# A nanobody against a bacterial DUF4440 protein

## The target surface

The binder covers a patch of a bacterial DUF4440 domain-containing protein where several strands, a stretch of helix and nearby loops come together. The surface mixes aromatic and aliphatic side chains with polar and charged ones.

Target sequence: MSARDFINAYETALGTQNWASVAPLISEQAIVIFSNGALHAGKDAVRTAYERNFQAIQNETYQISNVRWLSETADSASYVFEFHWSGFIEGQPASGSGRGTTVLAREGNHWRLVGEHLGPKT

Starting nanobody (VHH): EVQLVESGGGLVQPGGSLTLSCAASGFSIIFYYMAWYRQAPGKKRELVAGIDADGRTNYMDSVKGRFTISRDNAKNSVYLQMNSLRAEDTAVYYCAADLEFTVGFRYWGQGTLVTVSS

In silico complex, binder last:
């Protein structure tokens, strides 16, 4: 399984809005910085942040596009991407888009997210 | 309907204190990053202080040690305690709510004026 296969798996897992589907893709040491600058360090903190967002947005669709690989080795990979989400917040349609950078590491036979930083396009 | 309503603004002398309040209705703030922004005439709106759903705070450099943001999820409200006020703190202060991973989605209040003047 290549680092490039991770993107589809991650997008699919996020679409479930279920941490059990996302958890296998996240490193125990993961650090995620969300678009508002909030930093969550470690898999437990990342879980809490993701579950909170899953609860707040109903029927979310999350799409990753325009992927540009910065590095890809046997054990490490990184890429820049655009994202688009849509769903419902408090019963009203909501959507948005932005850019991100993701860093992957191979841990045993599995590629896992070790870092991600999300932000606005402009 | 969703609303954020700020209160507590007013005229204060340099070195004085004010507490700003932001009451949310139509949604629960429990999942939201809550923030105070300010805008002085002719200037860009700037982030003053933020507090995430876990209670972690961040501040712009010029207000650190003087301003304290807090949240009360049971009252669906956010506060900004402003101490040691300076003329440069004069602005309209706005409450905002967003979700941490989202971009392009944010609720805004209408603002409350703070004037620091002798």
């Amino acid at each position: 399984m290549s680092a490039r296969d991770f993107i589809n798996a991650y997008e699919t897992a996020l679409g479930t809005q279920n941490w059990a589907s996302v958890a296998p893709l996240i490193s125990e040491q993961a650090i995620v910085i969300f678009s508002n600058g909030a930093l969550h360090a470690g898999k437990d903190a990342v879980r809490t942040a993701y579950e909170r967002n899953f609860q707040a947005i109903q029927n979310e669709t999350y799409q990753i596009s325009n992927v540009r690989w910065l590095s890809e080795t046997a054990d490490s990979a990184s890429y820049v991407f655009e994202f688009h989400w849509s769903g419902f917040i408090e019963g009203q349609p909501a959507s948005g888009s932005g850019r991100g950078t993701t860093v992957l590491a191979r841990e045993g036979n599995h590629w896992r997210l070790v870092g991600e930083h999300l932000g606005p396009k402009t | 309907e969703v609303q954020l309503v700020e209160s507590g603004g007013g005229l204060v002398q340099p070195g004085g204190s004010l507490t700003l309040s932001c009451a949310a209705s139509g949604f629960s703030i429990i999942f939201y990053y809550m923030a105070w922004y300010r805008q002085a005439p002719g200037k860009k709106r700037e982030l003053v202080a933020g507090i995430d759903a876990d209670g972690r705070t961040n501040y712009m450099d010029s207000v650190k040690g003087r301003f304290t943001i807090s949240r009360d999820n049971a009252k669906n409200s956010v506060y900004l305690q402003m101490n040691s006020l300076r003329a440069e703190d004069t602005a309209v202060y706005y409450c905002a709510a967003d979700l941490e991973f989202t971009v392009g989605f944010r609720y805004w209040g209408q603002g409350t004026l703070v004037t620091v003047s002798s």

Every structure and outcome here is a model's prediction, and none comes from an experiment. Numbering runs sequentially along each chain and follows no antibody scheme. Each round applies one or more swaps to the running best, initially the starting design.

## The CDR loops

Round 1 makes L99W/G104Q in CDR3, and the binder is predicted to bind the target worse. One swap adds a bulky indole and the other removes a flexible glycine. Neither this variant nor the starting design can be placed reliably on the target, so contacts cannot explain the loss.

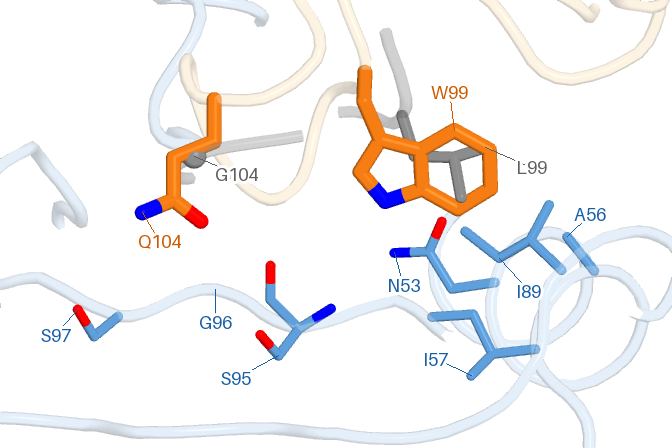
L99W/G104Q with target Asn53, Ile57, Ile89 and Ser95, showing old side chains in gray, new ones in orange and target residues in blue. Only one of the repeated predictions is pictured each time, with dashes for its possible hydrogen bonds; a bond that most other predictions lack is treated as absent in the text.

Round 2 tries L99Y alone, which likely loses on predicted binding against the running best. Its position on the target is uncertain too. Together with the tryptophan result, it hints that a large aromatic ring is a poor replacement for binder Leu99.

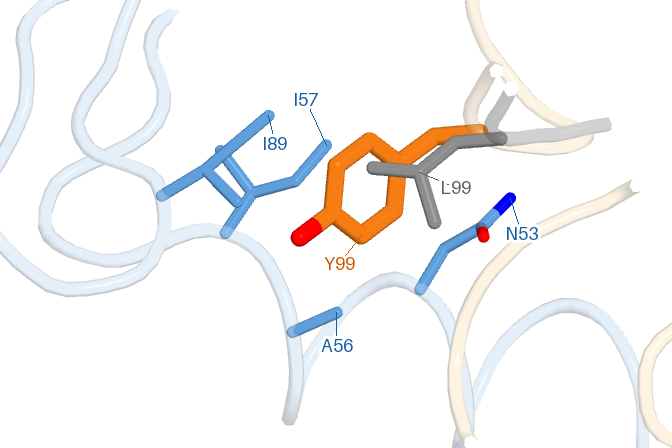
L99Y with target Asn53, Ala56, Ile57 and Ile89.

Round 3 is T102L in CDR3, and per the model it probably does not alter affinity. Trading a small hydroxyl-bearing side chain for a larger aliphatic one leaves the binding mode unresolved, and the swap is not kept.

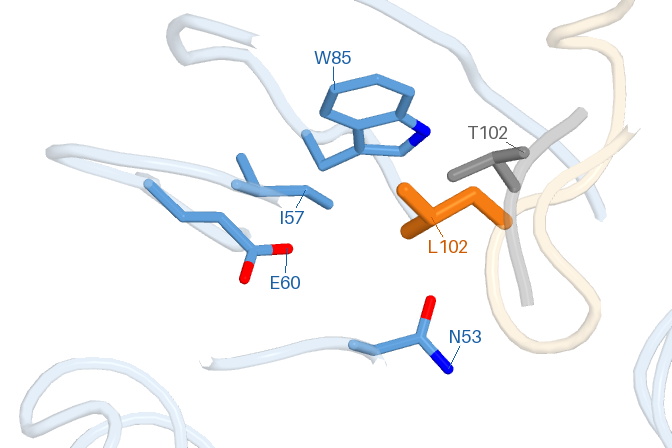
T102L with target Asn53, Ile57, Glu60 and Trp85.

Round 4 moves to CDR2 with D52E, and the computed binding outcome is a loss. The charge is the same but sits one methylene farther out. Without a dependable complex, the cost of that extra reach is unexplained.

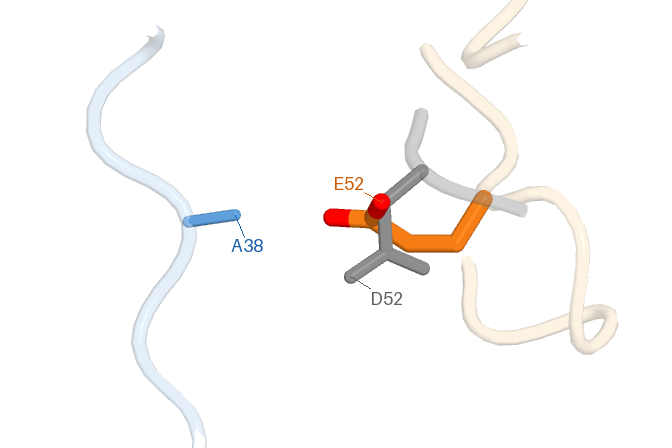
D52E with target Ala38.

Round 5, F105R in CDR3, is flagged by the model as a possible affinity loss. A flexible cation replaces a hydrophobic ring. Losing nonpolar surface may matter, though the binder's placement is too doubtful to show it.

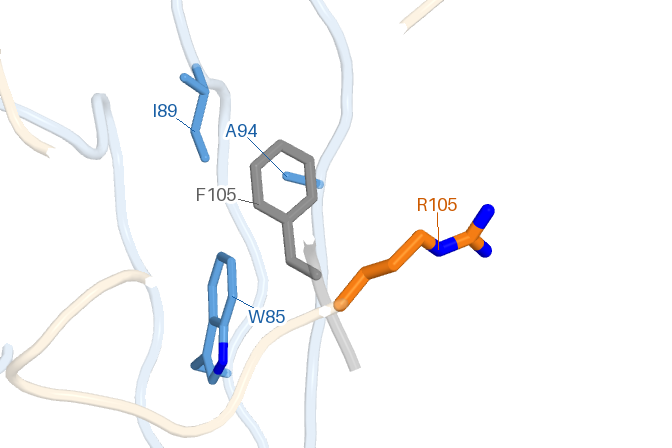
F105R with target Trp85, Ile89 and Ala94.

Round 6 gives the variant F27Y/F101W, whose predicted affinity is lower than that of the running best. Both positions, in CDR1 and CDR3 respectively, stay aromatic while gaining size and a hydrogen-bond donor. No clear binding mode emerges, and the two effects cannot be separated.

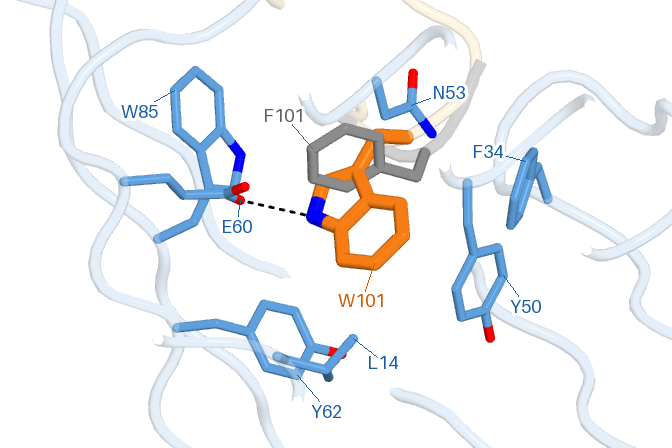
F101W with target Phe34, Tyr50, Tyr62 and Trp85.

Round 7 makes D54K, and the binder is expected to bind worse. The swap reverses a charge in CDR2, so an electrostatic penalty is plausible, but no target partner can be assigned for either side chain in this comparison.

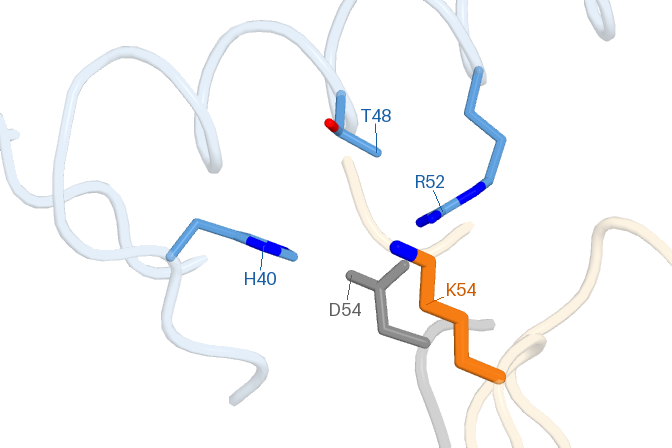
D54K with target His40, Thr48 and Arg52.

## CDR3 and the end of CDR1

Round 8 tries E100T in CDR3, which likely loses on modelled binding. Threonine gives up both the reach and the negative charge of glutamate. The complex remains too uncertain to say which matters.

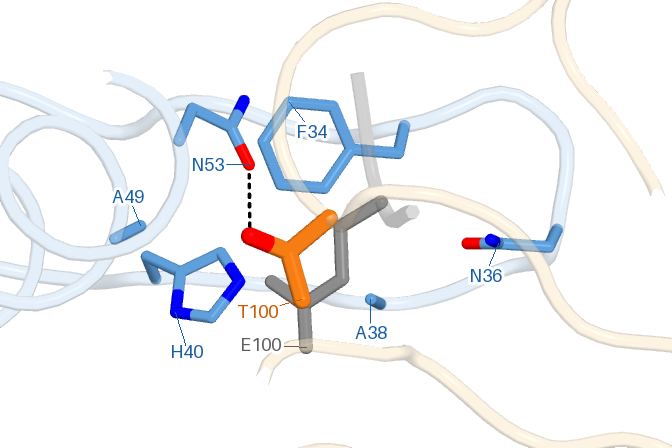
E100T with target Phe34, Asn36, His40 and Asn53.

Round 9 is Y32M in CDR1, and per the model it probably lowers affinity. A flexible thioether replaces a flat, rigid ring. The ring's shape may be useful here, although there are no trustworthy contacts to support that inference.

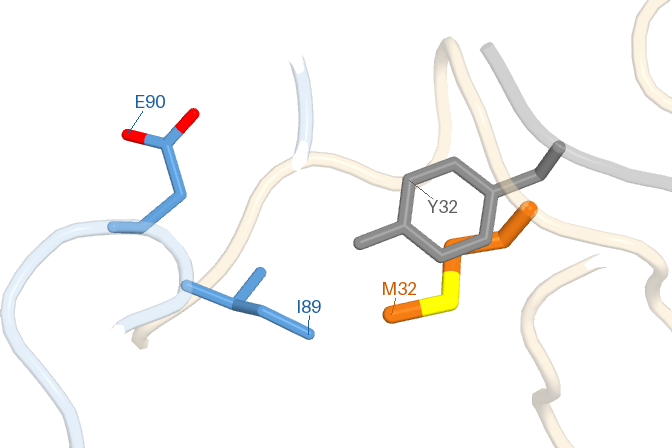
Y32M with target Ile89 and Glu90.

Round 10 combines E100Q/F101N, and the predicted binding outcome against the running best is a loss. Two neutral amides replace a charge and a hydrophobic ring in CDR3. The binder still has no settled position, and neither swap can be blamed alone.

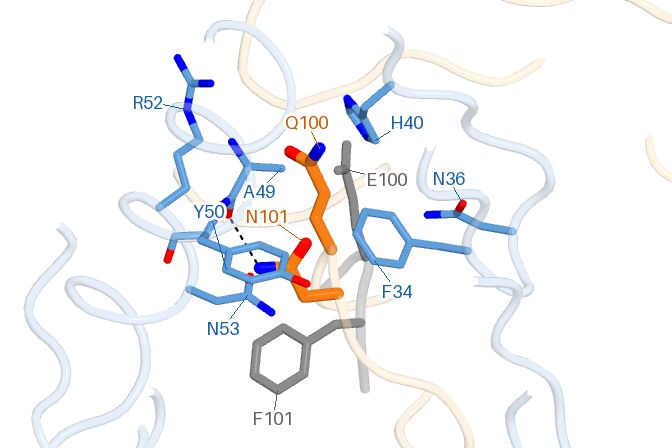
E100Q/F101N with target Phe34, Asn36, Arg52 and Asn53.

Round 11, Y33R/L99K, draws a computed flag for possible affinity loss. It puts positive charges in place of a CDR1 aromatic and a CDR3 aliphatic residue, again with no reliable contacts to interpret. The starting design remains the running best.

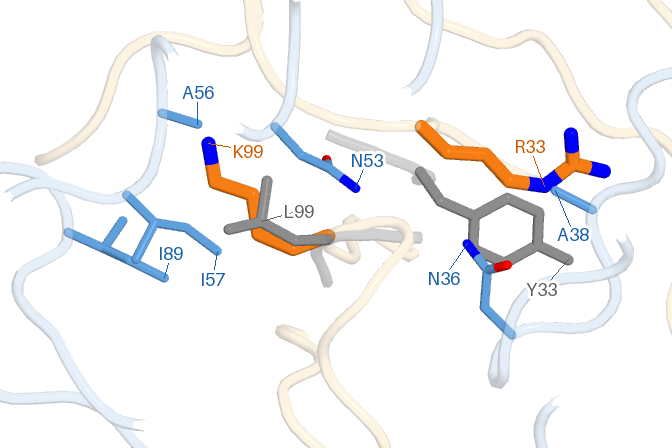
Y33R/L99K with target Asn36, Ala38, Ile57 and Ile89.

Round 12 gives the variant F101M/T102Y, with higher predicted affinity than the running best. The binder now takes a well-defined position. Its Met101 rests against target Phe34, Asn53 and Leu118, and its main chain hydrogen-bonds with target Ser35, including a backbone-to-backbone bond. Binder Tyr102 sits among target Ile57, Glu60, Tyr62, Phe83 and Trp85 and hydrogen-bonds to Glu60.

Tyrosine plausibly suits this site because it offers a ring to the aromatic residues and a hydroxyl to the acid, neither of which leucine supplies in round 3. Methionine may adapt to the neighbouring surface more easily than a rigid ring. The swaps arrive together, so the gain belongs to the pair, and both are carried forward.

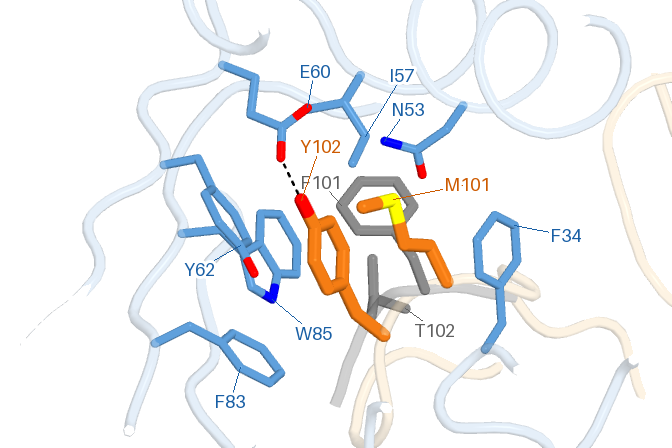
F101M/T102Y with target Phe34, Asn53, Glu60, Tyr62, Phe83 and Trp85.

## The CDR1 side of the interface

Round 13 makes F27N, and the binder is predicted to bind far worse. In the running best, binder Phe27 lies against target Glu90. With asparagine there, the binder can no longer be placed with confidence. That contact alone seems too modest to explain so large a drop, so the ring may also support the shape of CDR1. Phe27 stays.

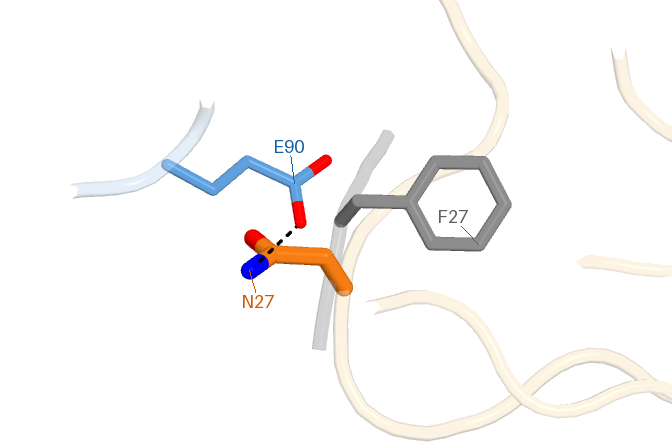
F27N with target Glu90.

Round 14 tries Y32F, which likely wins on predicted binding and is kept. Binder Tyr32 only grazes target Ile89 and Glu90, and Phe32 is just as lightly engaged with target Ala56 and Ile89. Elsewhere, binder Leu99 gains contact with target Trp85, while binder Glu100 loses a hydrogen bond to target His40. The benefit may be indirect: dropping the hydroxyl while keeping the ring, which methionine lacks, could let CDR3 settle differently.

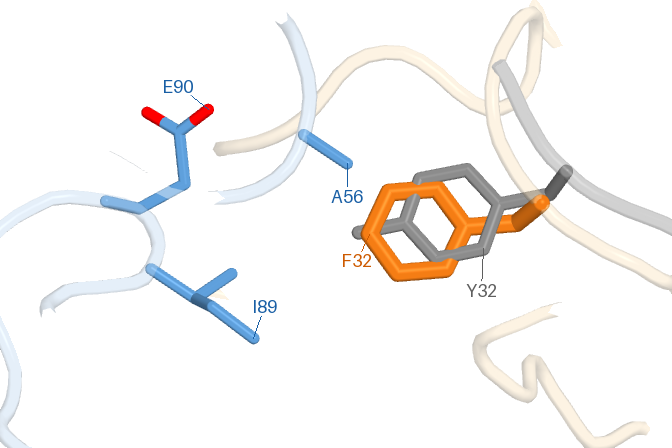
Y32F with target Ala56, Ile89 and Glu90.

## The middle of CDR3

Round 15 is M101I, and per the model it probably lowers affinity. Isoleucine touches the same target residues as methionine, Phe34, Asn53 and Leu118, and keeps the main-chain bonds to Ser35. Binder Glu100 even regains its hydrogen bond to target His40, so the contacts do not explain the loss. An unbranched, flexible chain may simply fit better, and Met101 stays.

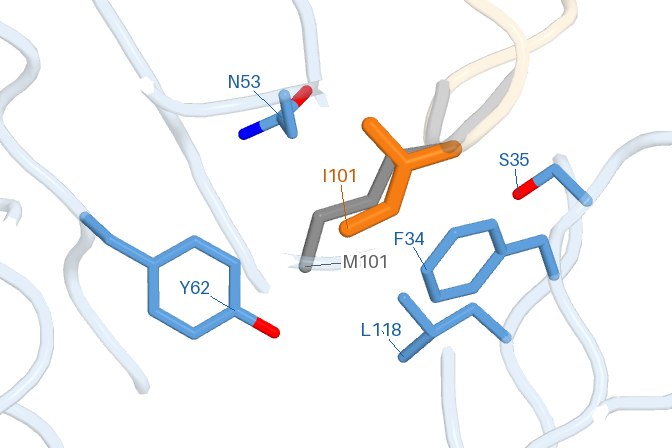
M101I with target Phe34, Ser35, Asn53 and Leu118.

Round 16 makes V103P, and the computed binding outcome is a large gain. Binder Val103 lies against target Ser35 and Pro120. Proline keeps both contacts, reaches target Phe83 and adds a hydrogen bond from its backbone to target Trp85. Binder Glu100 also gains a hydrogen bond to target Asn36, and binder Phe105 now meets Trp85. Proline restricts backbone rotation, so it may hold CDR3 in a shape that serves several neighbours at once. The swap is kept.

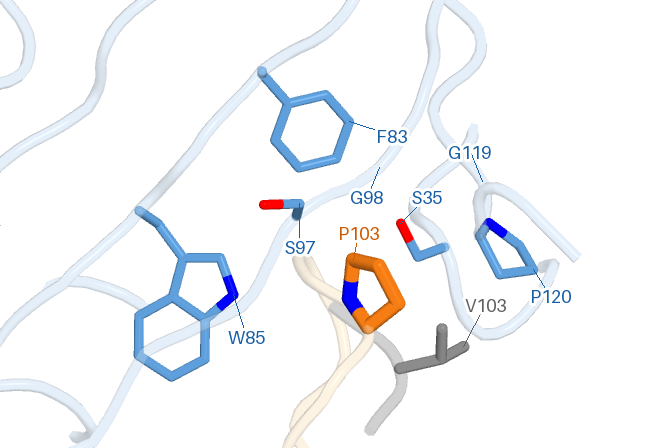
V103P with target Ser35, Phe83, Trp85 and Pro120.

## The whole interface

The best design overall carries Y32F/F101M/T102Y/V103P. It is predicted to bind far better than the start, and its interface is modelled with confidence.

Final sequence: EVQLVESGGGLVQPGGSLTLSCAASGFSIIFFYMAWYRQAPGKKRELVAGIDADGRTNYMDSVKGRFTISRDNAKNSVYLQMNSLRAEDTAVYYCAADLEMYPGFRYWGQGTLVTVSS

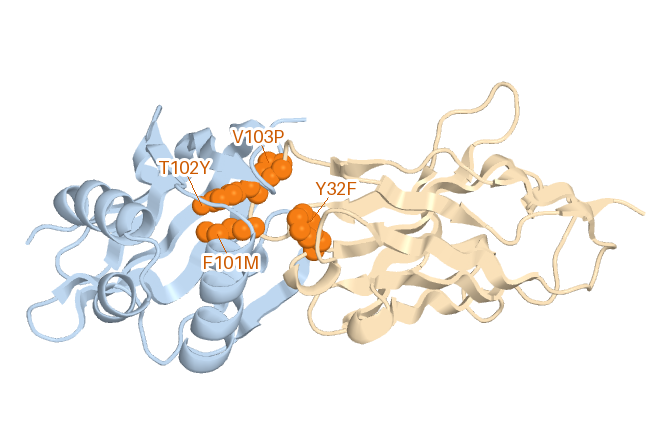
The final complex, with the target in pale blue, the binder in pale orange and the Y32F/F101M/T102Y/V103P side chains as orange spheres.

The predictions favor an interface carried by CDR3. At its centre are a flexible, nonpolar Met101, a Tyr102 that pairs aromatic packing with a bond to target Glu60, and a rigid Pro103. Hydrophobic binder residues Leu99 and Phe105 flank them, both covering target Trp85 and Ile89. Binder Glu100 pairs its backbone with target Ser35 and Asn36.

Acidic side chains are favored at binder positions 54 and 100, where both form salt bridges with target Arg52 in the final complex. In hindsight, that may explain why variants lacking either charge fare worse. In CDR1, the predictions favor phenylalanine at positions 27 and 32, and binder Tyr33 rests against target Asn36.

The predictions argue against a small polar residue at binder position 27, methionine at 32, a longer acid at 52, a large aromatic at 99 and branched isoleucine at 101. They also disfavor every variant tried that adds lysine or arginine to the loops.